Questions on a designed binder for an LRAT domain-containing protein

The target is an LRAT domain-containing protein from Episquamata.
Target sequence: MEKQIVLSNIPDMVHSVTNFIFSKEEPKPGDMIHFQRALYQHWGIYVGDGYLIHFTLPDWDETIKEVLAGKTLKATIRKDPLKVVGGNLPYGVYNQYDKQQSPLSAEEIVKRAESLLGLQLPYNVMKSNCEHFATMMRYGTPQEGQAGWLGFTADPEFVSQIIQKLREGIKENDHCCQNDLEF
Starting binder, the first parent sequence: DELLELVKESGKKAGLTKEDFAYAAVMLAQIFEEIKEKNPDLSHEEIAELTAEKFREMTGVEDINSPIVVYNGEERLLLLILNNGIIAPIRLN

This is the structural model for those sequences.
Amino acid sequence: MEKQIVLSNIPDMVHSVTNFIFSKEEPKPGDMIHFQRALYQHWGIYVGDGYLIHFTLPDWDETIKEVLAGKTLKATIRKDPLKVVGGNLPYGVYNQYDKQQSPLSAEEIVKRAESLLGLQLPYNVMKSNCEHFATMMRYGTPQEGQAGWLGFTADPEFVSQIIQKLREGIKENDHCCQNDLEF
Amino acid sequence: DELLELVKESGKKAGLTKEDFAYAAVMLAQIFEEIKEKNPDLSHEEIAELTAEKFREMTGVEDINSPIVVYNGEERLLLLILNNGIIAPIRLN
């Protein structure tokens, strides 16, 4: 019940954002991390040693330049220090769907996230891509064409590209099966 | 160049991080494009008004007034008007 605690005081500029409580639990590999930004929420997968893997836009000045140029904006799956991504705003562990579905093992979650490093995909704020990325790492992927997975409508193009890259990454790293692929 | 510096100053005055302000610019541009694609008969000004409304719904930020479309030569710019009068231009082409 009280596992979610505000990690820091919320600045006045975010007063219009609903007050929330984040877990004070130290992150473990495979945990979903929720970041409360001033205008939006951001998500990633903690992979240990103080690092996060997440689907994120380029640095702000490059992002603004691309918007001003009218280009299709692409985000990248990157590994960044958790404290840098969090900055001075609240963040913490929030494994949002554990009550609805058993997560994959921590080892499988981290392996999946790491296999996707460097992948660039179009970023669409209307589709909550960063949350869907983290959800797919922790809980698996929806079936192709499935609607209403874990309380959200999957973006079929985003899902399809993630699945394709996971298949390619597994082949390149280790085509000999382990627990995550059955005996 | 000067547009980029205007955007930087707008973010600082609003108290937003550079990342949050960049995200706002992305949101406005993408909302605008989606509405434009689904409503090809609307004027850019009508689309800008709907864009501002959607942005307020998604973020809860009331300080953003209806954006306006202005022309800089052949370029069309969506200008954000914040509560302190700062303008954050977004290129529409």
Every structure and every binding outcome here is a computer prediction; nothing was measured in the laboratory.

Is the mutant with Q to N at position 30 worth synthesizing if my goal is tighter binding? Q30 sits on the binder's helix 2, where its side chain hydrogen-bonds to the backbone of the target's Y123 and V125.
Prediction: Probably not; binding looks unchanged, and the parent sequence stays. N30 keeps the bond to the V125 backbone, loses the one to Y123, and rests against the target's N124 and M126. Both side chains end in an amide, which may be why the shorter one serves about as well.

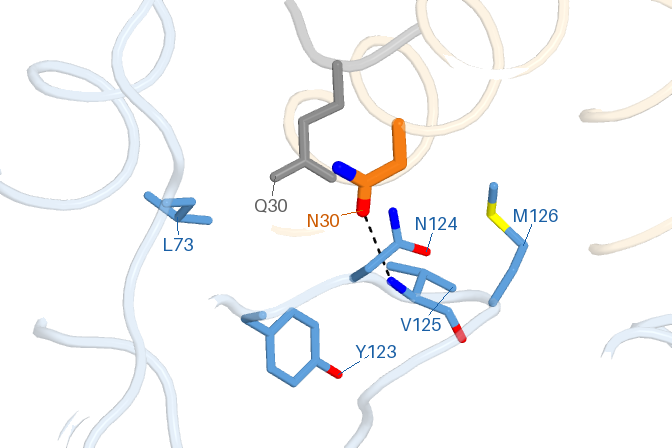
Close-up of Q to N at position 30, old side chain gray and new one orange, with target residues L73, Y123, N124, V125 and M126 in blue. In every panel, a dashed line is a polar contact in that particular model; only those that persist from model to model count as bonds in the text.

What would you expect F to H at position 55, together with M to Q at position 58, to do to the strength of binding, if anything? Both lie on helix 3. F55 only grazes the target's L39, while M58 sits against the target's M126.
Prediction: Probably weaken it, so the parent sequence stays. The model gives no dependable placement for the new side chains. Both mutations put polar groups where greasy ones faced hydrophobic residues, a plausible cost, though the two are not separated.

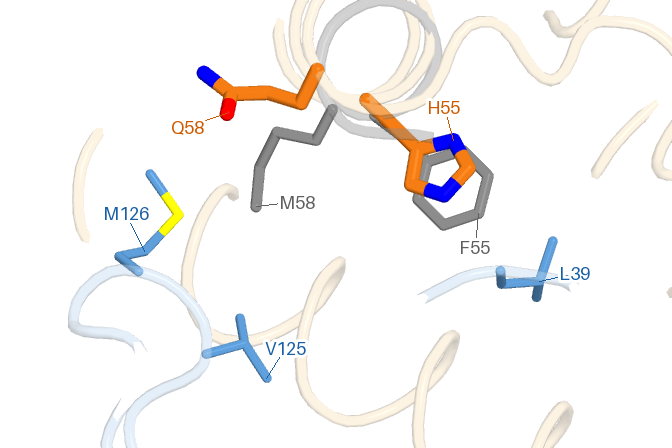
Close-up of M to Q at position 58 and F to H at position 55, laid onto the parent pose, with target residues L39, V125 and M126.

How does the triple mutant G to I at position 15, Y to D at position 23 and T to I at position 59 alter the interaction between binder and target? G15, in a loop, has no steady contact. Y23, on helix 2, lies against the target's Y40, Y123 and V125. T59, on helix 3, lightly touches L39.
Prediction: The interaction is diminished, and the parent sequence stays. The new contacts cannot be read reliably. Aspartate is small and charged, so it probably cannot replace tyrosine's broad aromatic contact, but the other two mutations may share the blame.

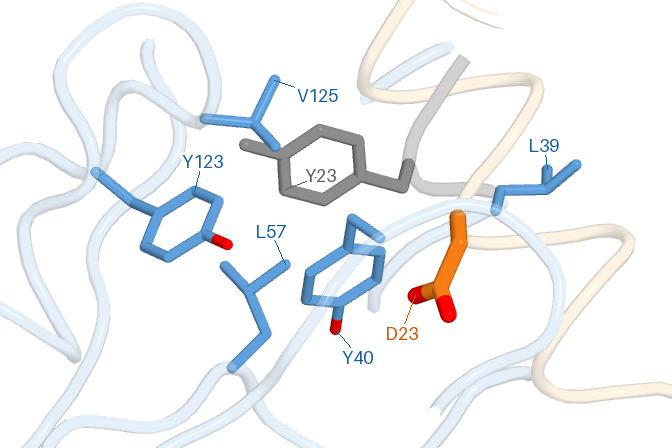
Close-up of Y to D at position 23, with target residues L39, Y40, L57, Y123 and V125.

Predict the outcome of D to E at position 20, Y to H at position 23 and Q to N at position 30 on complex formation with the target. All three are on helix 2. D20 touches the target's A38; Y23 and Q30 make the contacts already described.
Prediction: Complex formation is predicted to be favoured, and all three mutations enter the parent sequence. E20 adds a hydrogen bond to the A38 backbone, H23 keeps Y40 and hydrogen-bonds to Y123, and N30 holds the V125 backbone. Glutamate keeps aspartate's charge with a longer reach, which may help. N30 alone changes little, so the gain likely needs one or both of its partners.

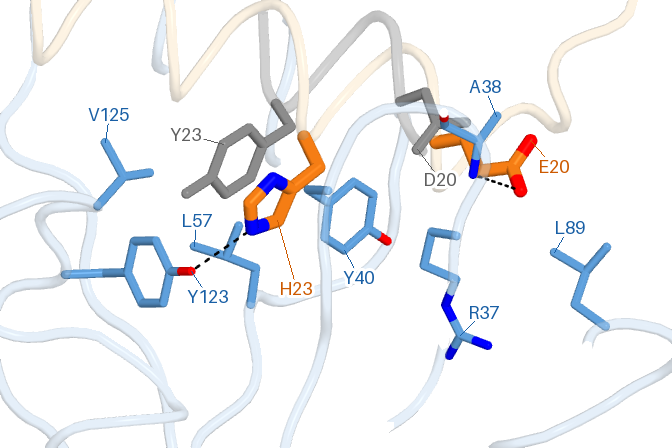
Close-up of Y to H at position 23 and D to E at position 20, with target residues R37, A38, Y40, L57, L89, Y123 and V125.

Is the mutant with S to N at position 10, H to Y at position 23 and N to F at position 84 worth synthesizing for tighter binding? S10, on helix 1, and N84, in a loop, touch nothing steadily. H23 rests on the target's Y40 and hydrogen-bonds to Y123.
Prediction: No, it probably binds worse, and the parent sequence stays. The modelled contacts are too uncertain to interpret. Losing histidine's hydrogen bond could contribute, as could a greasy phenylalanine placed at a site without target contact.

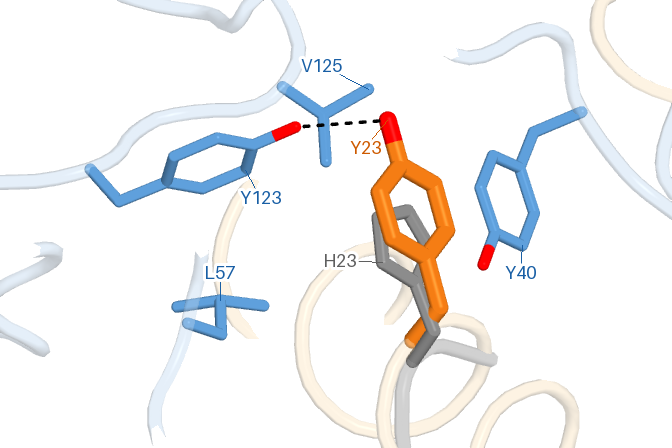
Close-up of H to Y at position 23, with target residues Y40, L57, Y123 and V125.

Now K to R at position 13, on helix 1, with Y to F at position 71, on strand 1: what would you expect this pair to do to binding strength? Neither old residue has a steady contact with the target.
Prediction: Probably nothing, and the parent sequence stays. The new residues do not touch the target either. The pose moves a little, and the binder's R91 gains a hydrogen bond to the L68 backbone. Arginine keeps lysine's positive charge and phenylalanine keeps tyrosine's ring, so a small effect is unsurprising.

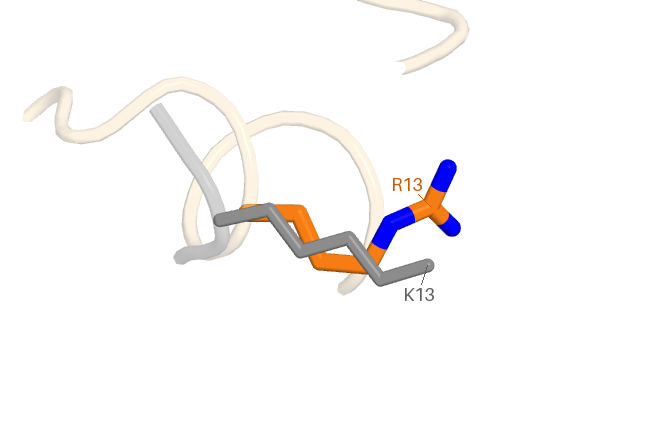
Close-up of K to R at position 13, with the old binder laid onto the new pose and no target residue near enough to draw.

How does A to W at position 22, paired with V to L at position 70, alter the interaction? A22, on helix 2, nestles against the target's W60, T63 and I64. V70, on strand 1, has no steady contact.
Prediction: The interaction is strongly diminished, and the parent sequence stays. No trustworthy new contacts emerge. Tryptophan is far larger than alanine and may not fit in so close a spot, though the pair leaves V70L's share unknown.

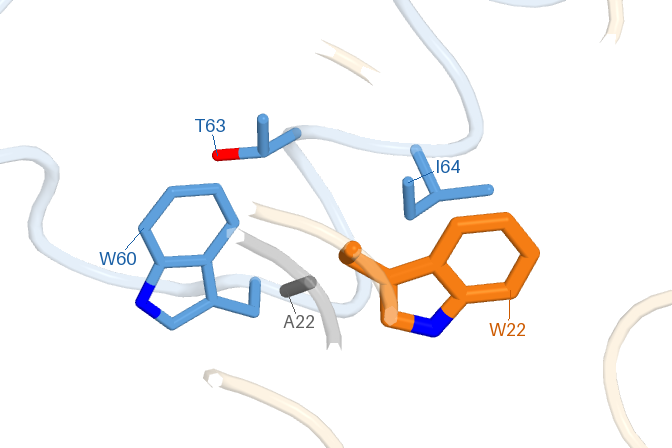
Close-up of A to W at position 22, with target residues W60, T63 and I64.

Predict the outcome of V to T at position 70, made alone, on complex formation. This is the same strand 1 site, away from the target.
Prediction: Complex formation is predicted to be favoured, and T70 joins the parent sequence. T70 itself still touches nothing on the target. The pose shifts, bringing the binder's L3 against L68 and R76 into a hydrogen bond with the L68 backbone. The effect therefore looks indirect, and the contacts do not show how threonine causes it.

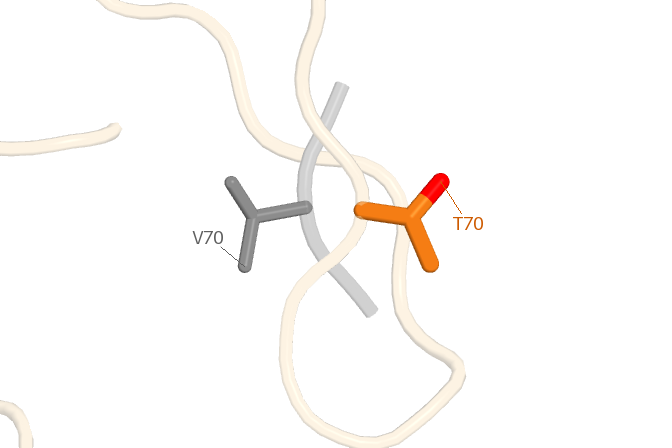
Close-up of V to T at position 70, with the old binder laid onto the new pose and no target residue near enough to draw.

Is the mutant with K to R at position 54 and P to Q at position 89 worth synthesizing if my goal is tighter binding? K54, on helix 3, has no steady contact, while P89, on strand 3, brushes the target's L68.
Prediction: No, it probably binds worse, and the parent sequence stays. R54 and Q89 make only slight contacts, and the shifted pose loses L3 against L68, T59 against L39, and a salt bridge from the binder's E34 to the target's K127. Those losses fit the result, but do not say which mutation causes them.

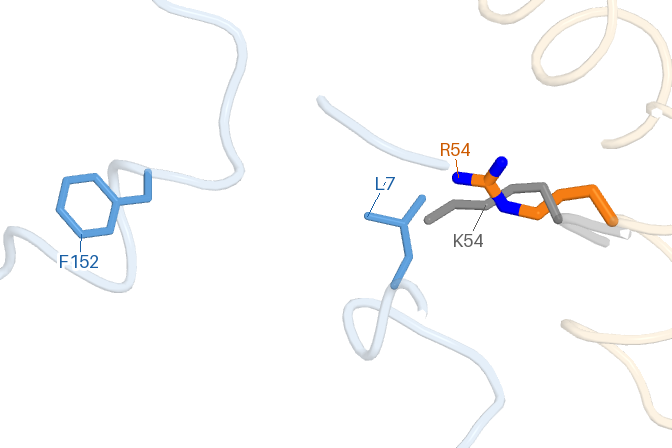
Close-up of K to R at position 54, with target residues L7 and F152.

What would you expect H to Y at position 23 plus N to Q at position 30 to do to the strength of binding? This restores two starting residues on helix 2. H23 touches Y40 and hydrogen-bonds to Y123; N30 touches N124 and V125 and bonds to the V125 backbone.
Prediction: Probably weaken it, so H23 and N30 stay in the parent sequence. Y23 regains contact with V125, and Q30 bonds to the backbone of Y123 and V125 again. Yet H23's hydrogen bond and the E34 salt bridge with K127 disappear, which may outweigh those gains.

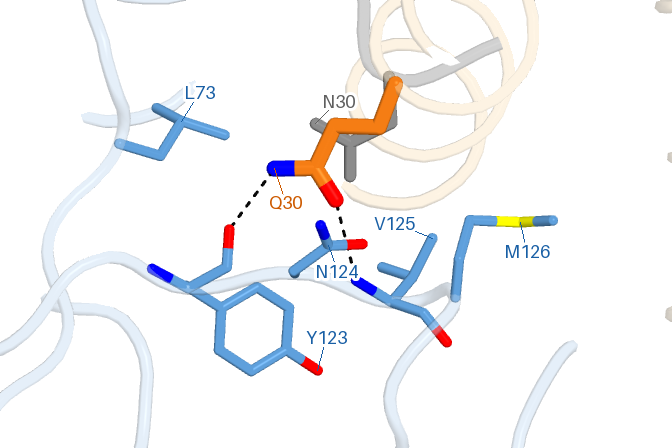
Close-up of N to Q at position 30, with target residues L73, Y123, N124, V125 and M126.

How does F to Y at position 32, on helix 2, combined with K to R at position 54, on helix 3, alter the interaction? Neither old residue has a steady target contact.
Prediction: The interaction is enhanced, and both mutations enter the parent sequence. Y32 still touches nothing, but R54 forms a salt bridge with the target's D12. Opposite charges attract, so that is a likely contributor. The same arginine sat in a weaker pair with P89Q, so its partners or the pose seem to matter.

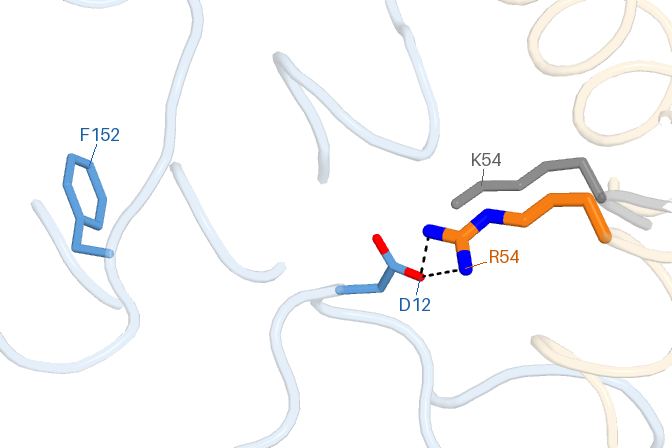
Close-up of K to R at position 54, with target residues D12 and F152.

Predict the outcome of L to I at position 4 and A to Q at position 25 on complex formation. L4, on helix 1, packs against the target's I64, K65 and L68; A25, on helix 2, against V67.
Prediction: Complex formation is predicted to be strongly disfavoured, and the parent sequence stays. I4 keeps only L68, and Q25 merely skims V67. Isoleucine is as greasy as leucine but branches differently, so shape may matter here; the larger, polar glutamine may also hurt.

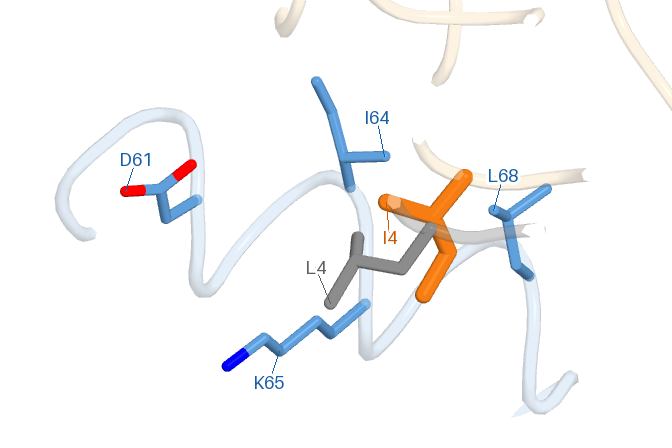
Close-up of L to I at position 4, with target residues D61, I64, K65 and L68.

Is the mutant with V to Y at position 26 and T to M at position 59 worth synthesizing for tighter binding? V26, on helix 2, fits against the target's L57, L73 and Y123; T59, on helix 3, meets L39.
Prediction: No, it probably binds much worse, and the parent sequence stays. Y26 gains a hydrogen bond to the K71 backbone and touches L73 and V125, while M59 still meets L39. Tyrosine's bulk may force the shift that costs E20 its contact with A38 and A25 its contact with V67, but the mutations are not separated.

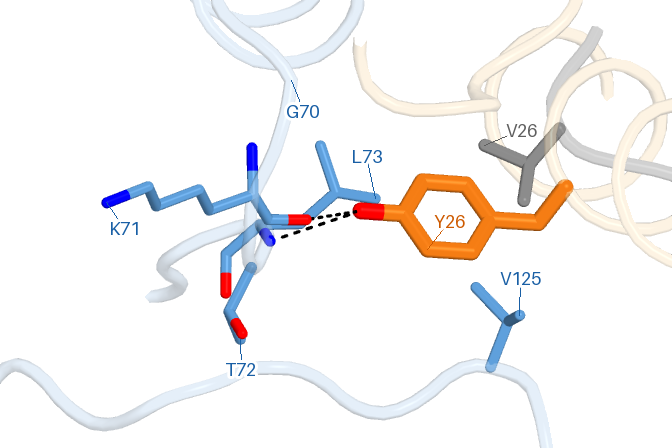
Close-up of V to Y at position 26, with the old binder laid onto the new pose and target residues G70, K71, T72, L73 and V125.

What would you expect L to D at position 4 and R to Y at position 54 to do to the strength of binding? L4 touches I64, K65 and L68, and R54 holds its salt bridge with D12.
Prediction: Probably weaken it, so the parent sequence stays. D4 has no steady contact, while Y54 finds the target's L150 and F152. A charged aspartate is a poor stand-in for leucine beside greasy residues, and the salt bridge is lost too; either could be responsible.

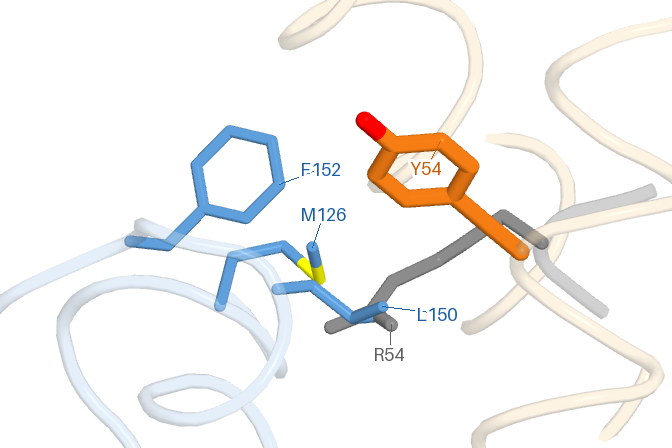
Close-up of R to Y at position 54, with the old binder laid onto the new pose and target residues M126, L150 and F152.

How does the triple mutant N to Q at position 30, M to F at position 58 and T to I at position 59 alter the interaction? N30 touches N124 and M126 and bonds to the V125 backbone, M58 meets M126, and T59 meets L39.
Prediction: The interaction is strongly diminished, and the parent sequence stays. The new arrangement is too uncertain to read. Three contacting residues change size or shape at once, which may disturb the fit, but no single one can be blamed.

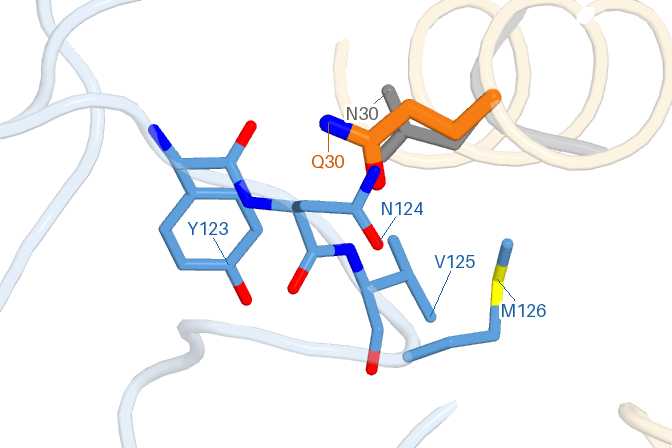
Close-up of N to Q at position 30, laid onto the parent pose, with target residues Y123, N124, V125 and M126.

Predict the outcome of V to I at position 7 and F to Q at position 21 on complex formation. V7, on helix 1, barely reaches the target's I64; F21, on helix 2, lies against W60 and I64.
Prediction: Complex formation is predicted to be strongly favoured, and both mutations are carried forward. I7 now packs against W60, and Q21 hydrogen-bonds to it. L4 also reaches W60. A larger greasy side chain and a polar partner may together suit tryptophan, which offers both a broad ring and a polar NH, though their shares are unknown.

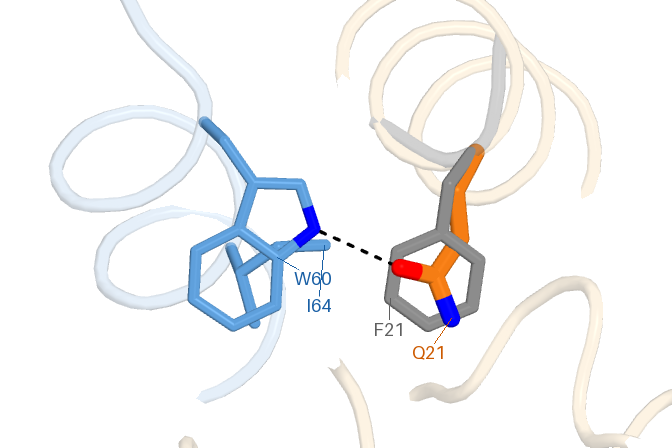
Close-up of F to Q at position 21, with target residues W60 and I64.

This last mutant is the best design overall, predicted to bind far more strongly than the start. It carries V7I, D20E, F21Q, Y23H, Q30N, F32Y, K54R and V70T.
Final binder sequence: DELLELIKESGKKAGLTKEEQAHAAVMLANIYEEIKEKNPDLSHEEIAELTAERFREMTGVEDINSPIVTYNGEERLLLLILNNGIIAPIRLN

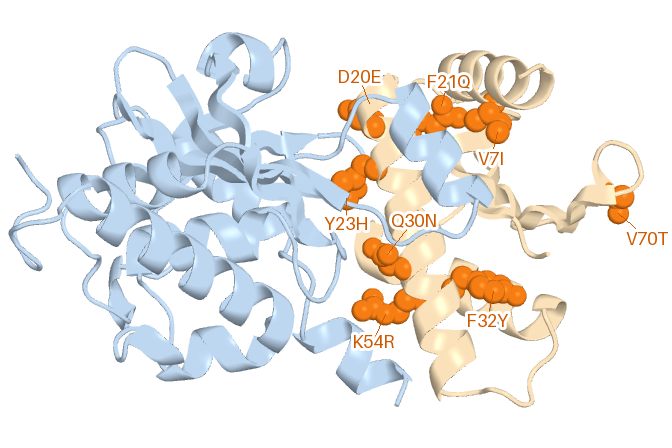
The whole final complex, target pale blue and binder pale orange, with the side chains that differ from the start as orange spheres.

So what does this target want from a binder? The predictions favor two helices carrying most of the interface. Around the target's W60 and I64, they favor leucine at position 4, isoleucine at 7, glutamine at 21 and small alanine at 22. Aspartate or isoleucine at 4 and tryptophan at 22 appear only in weaker mutants, always with a partner mutation. Further along helix 2, glutamate at 20 reaches A38, histidine at 23 meets Y40 and Y123, compact valine at 26 fits L57 and L73, and asparagine at 30 holds the V125 backbone. Asparagine and glutamine are nearly equal at 30 in the starting design, so that preference depends on context. Aspartate at 23 and tyrosine at 26 are best avoided, again with doubt about their partners.

On helix 3, the safer choices are to keep F55 and T59 near L39, keep M58, and place arginine at 54, where it can pair with D12. Position 70 teaches a different lesson: threonine helps there on its own without touching the target, so a residue outside the interface can still matter.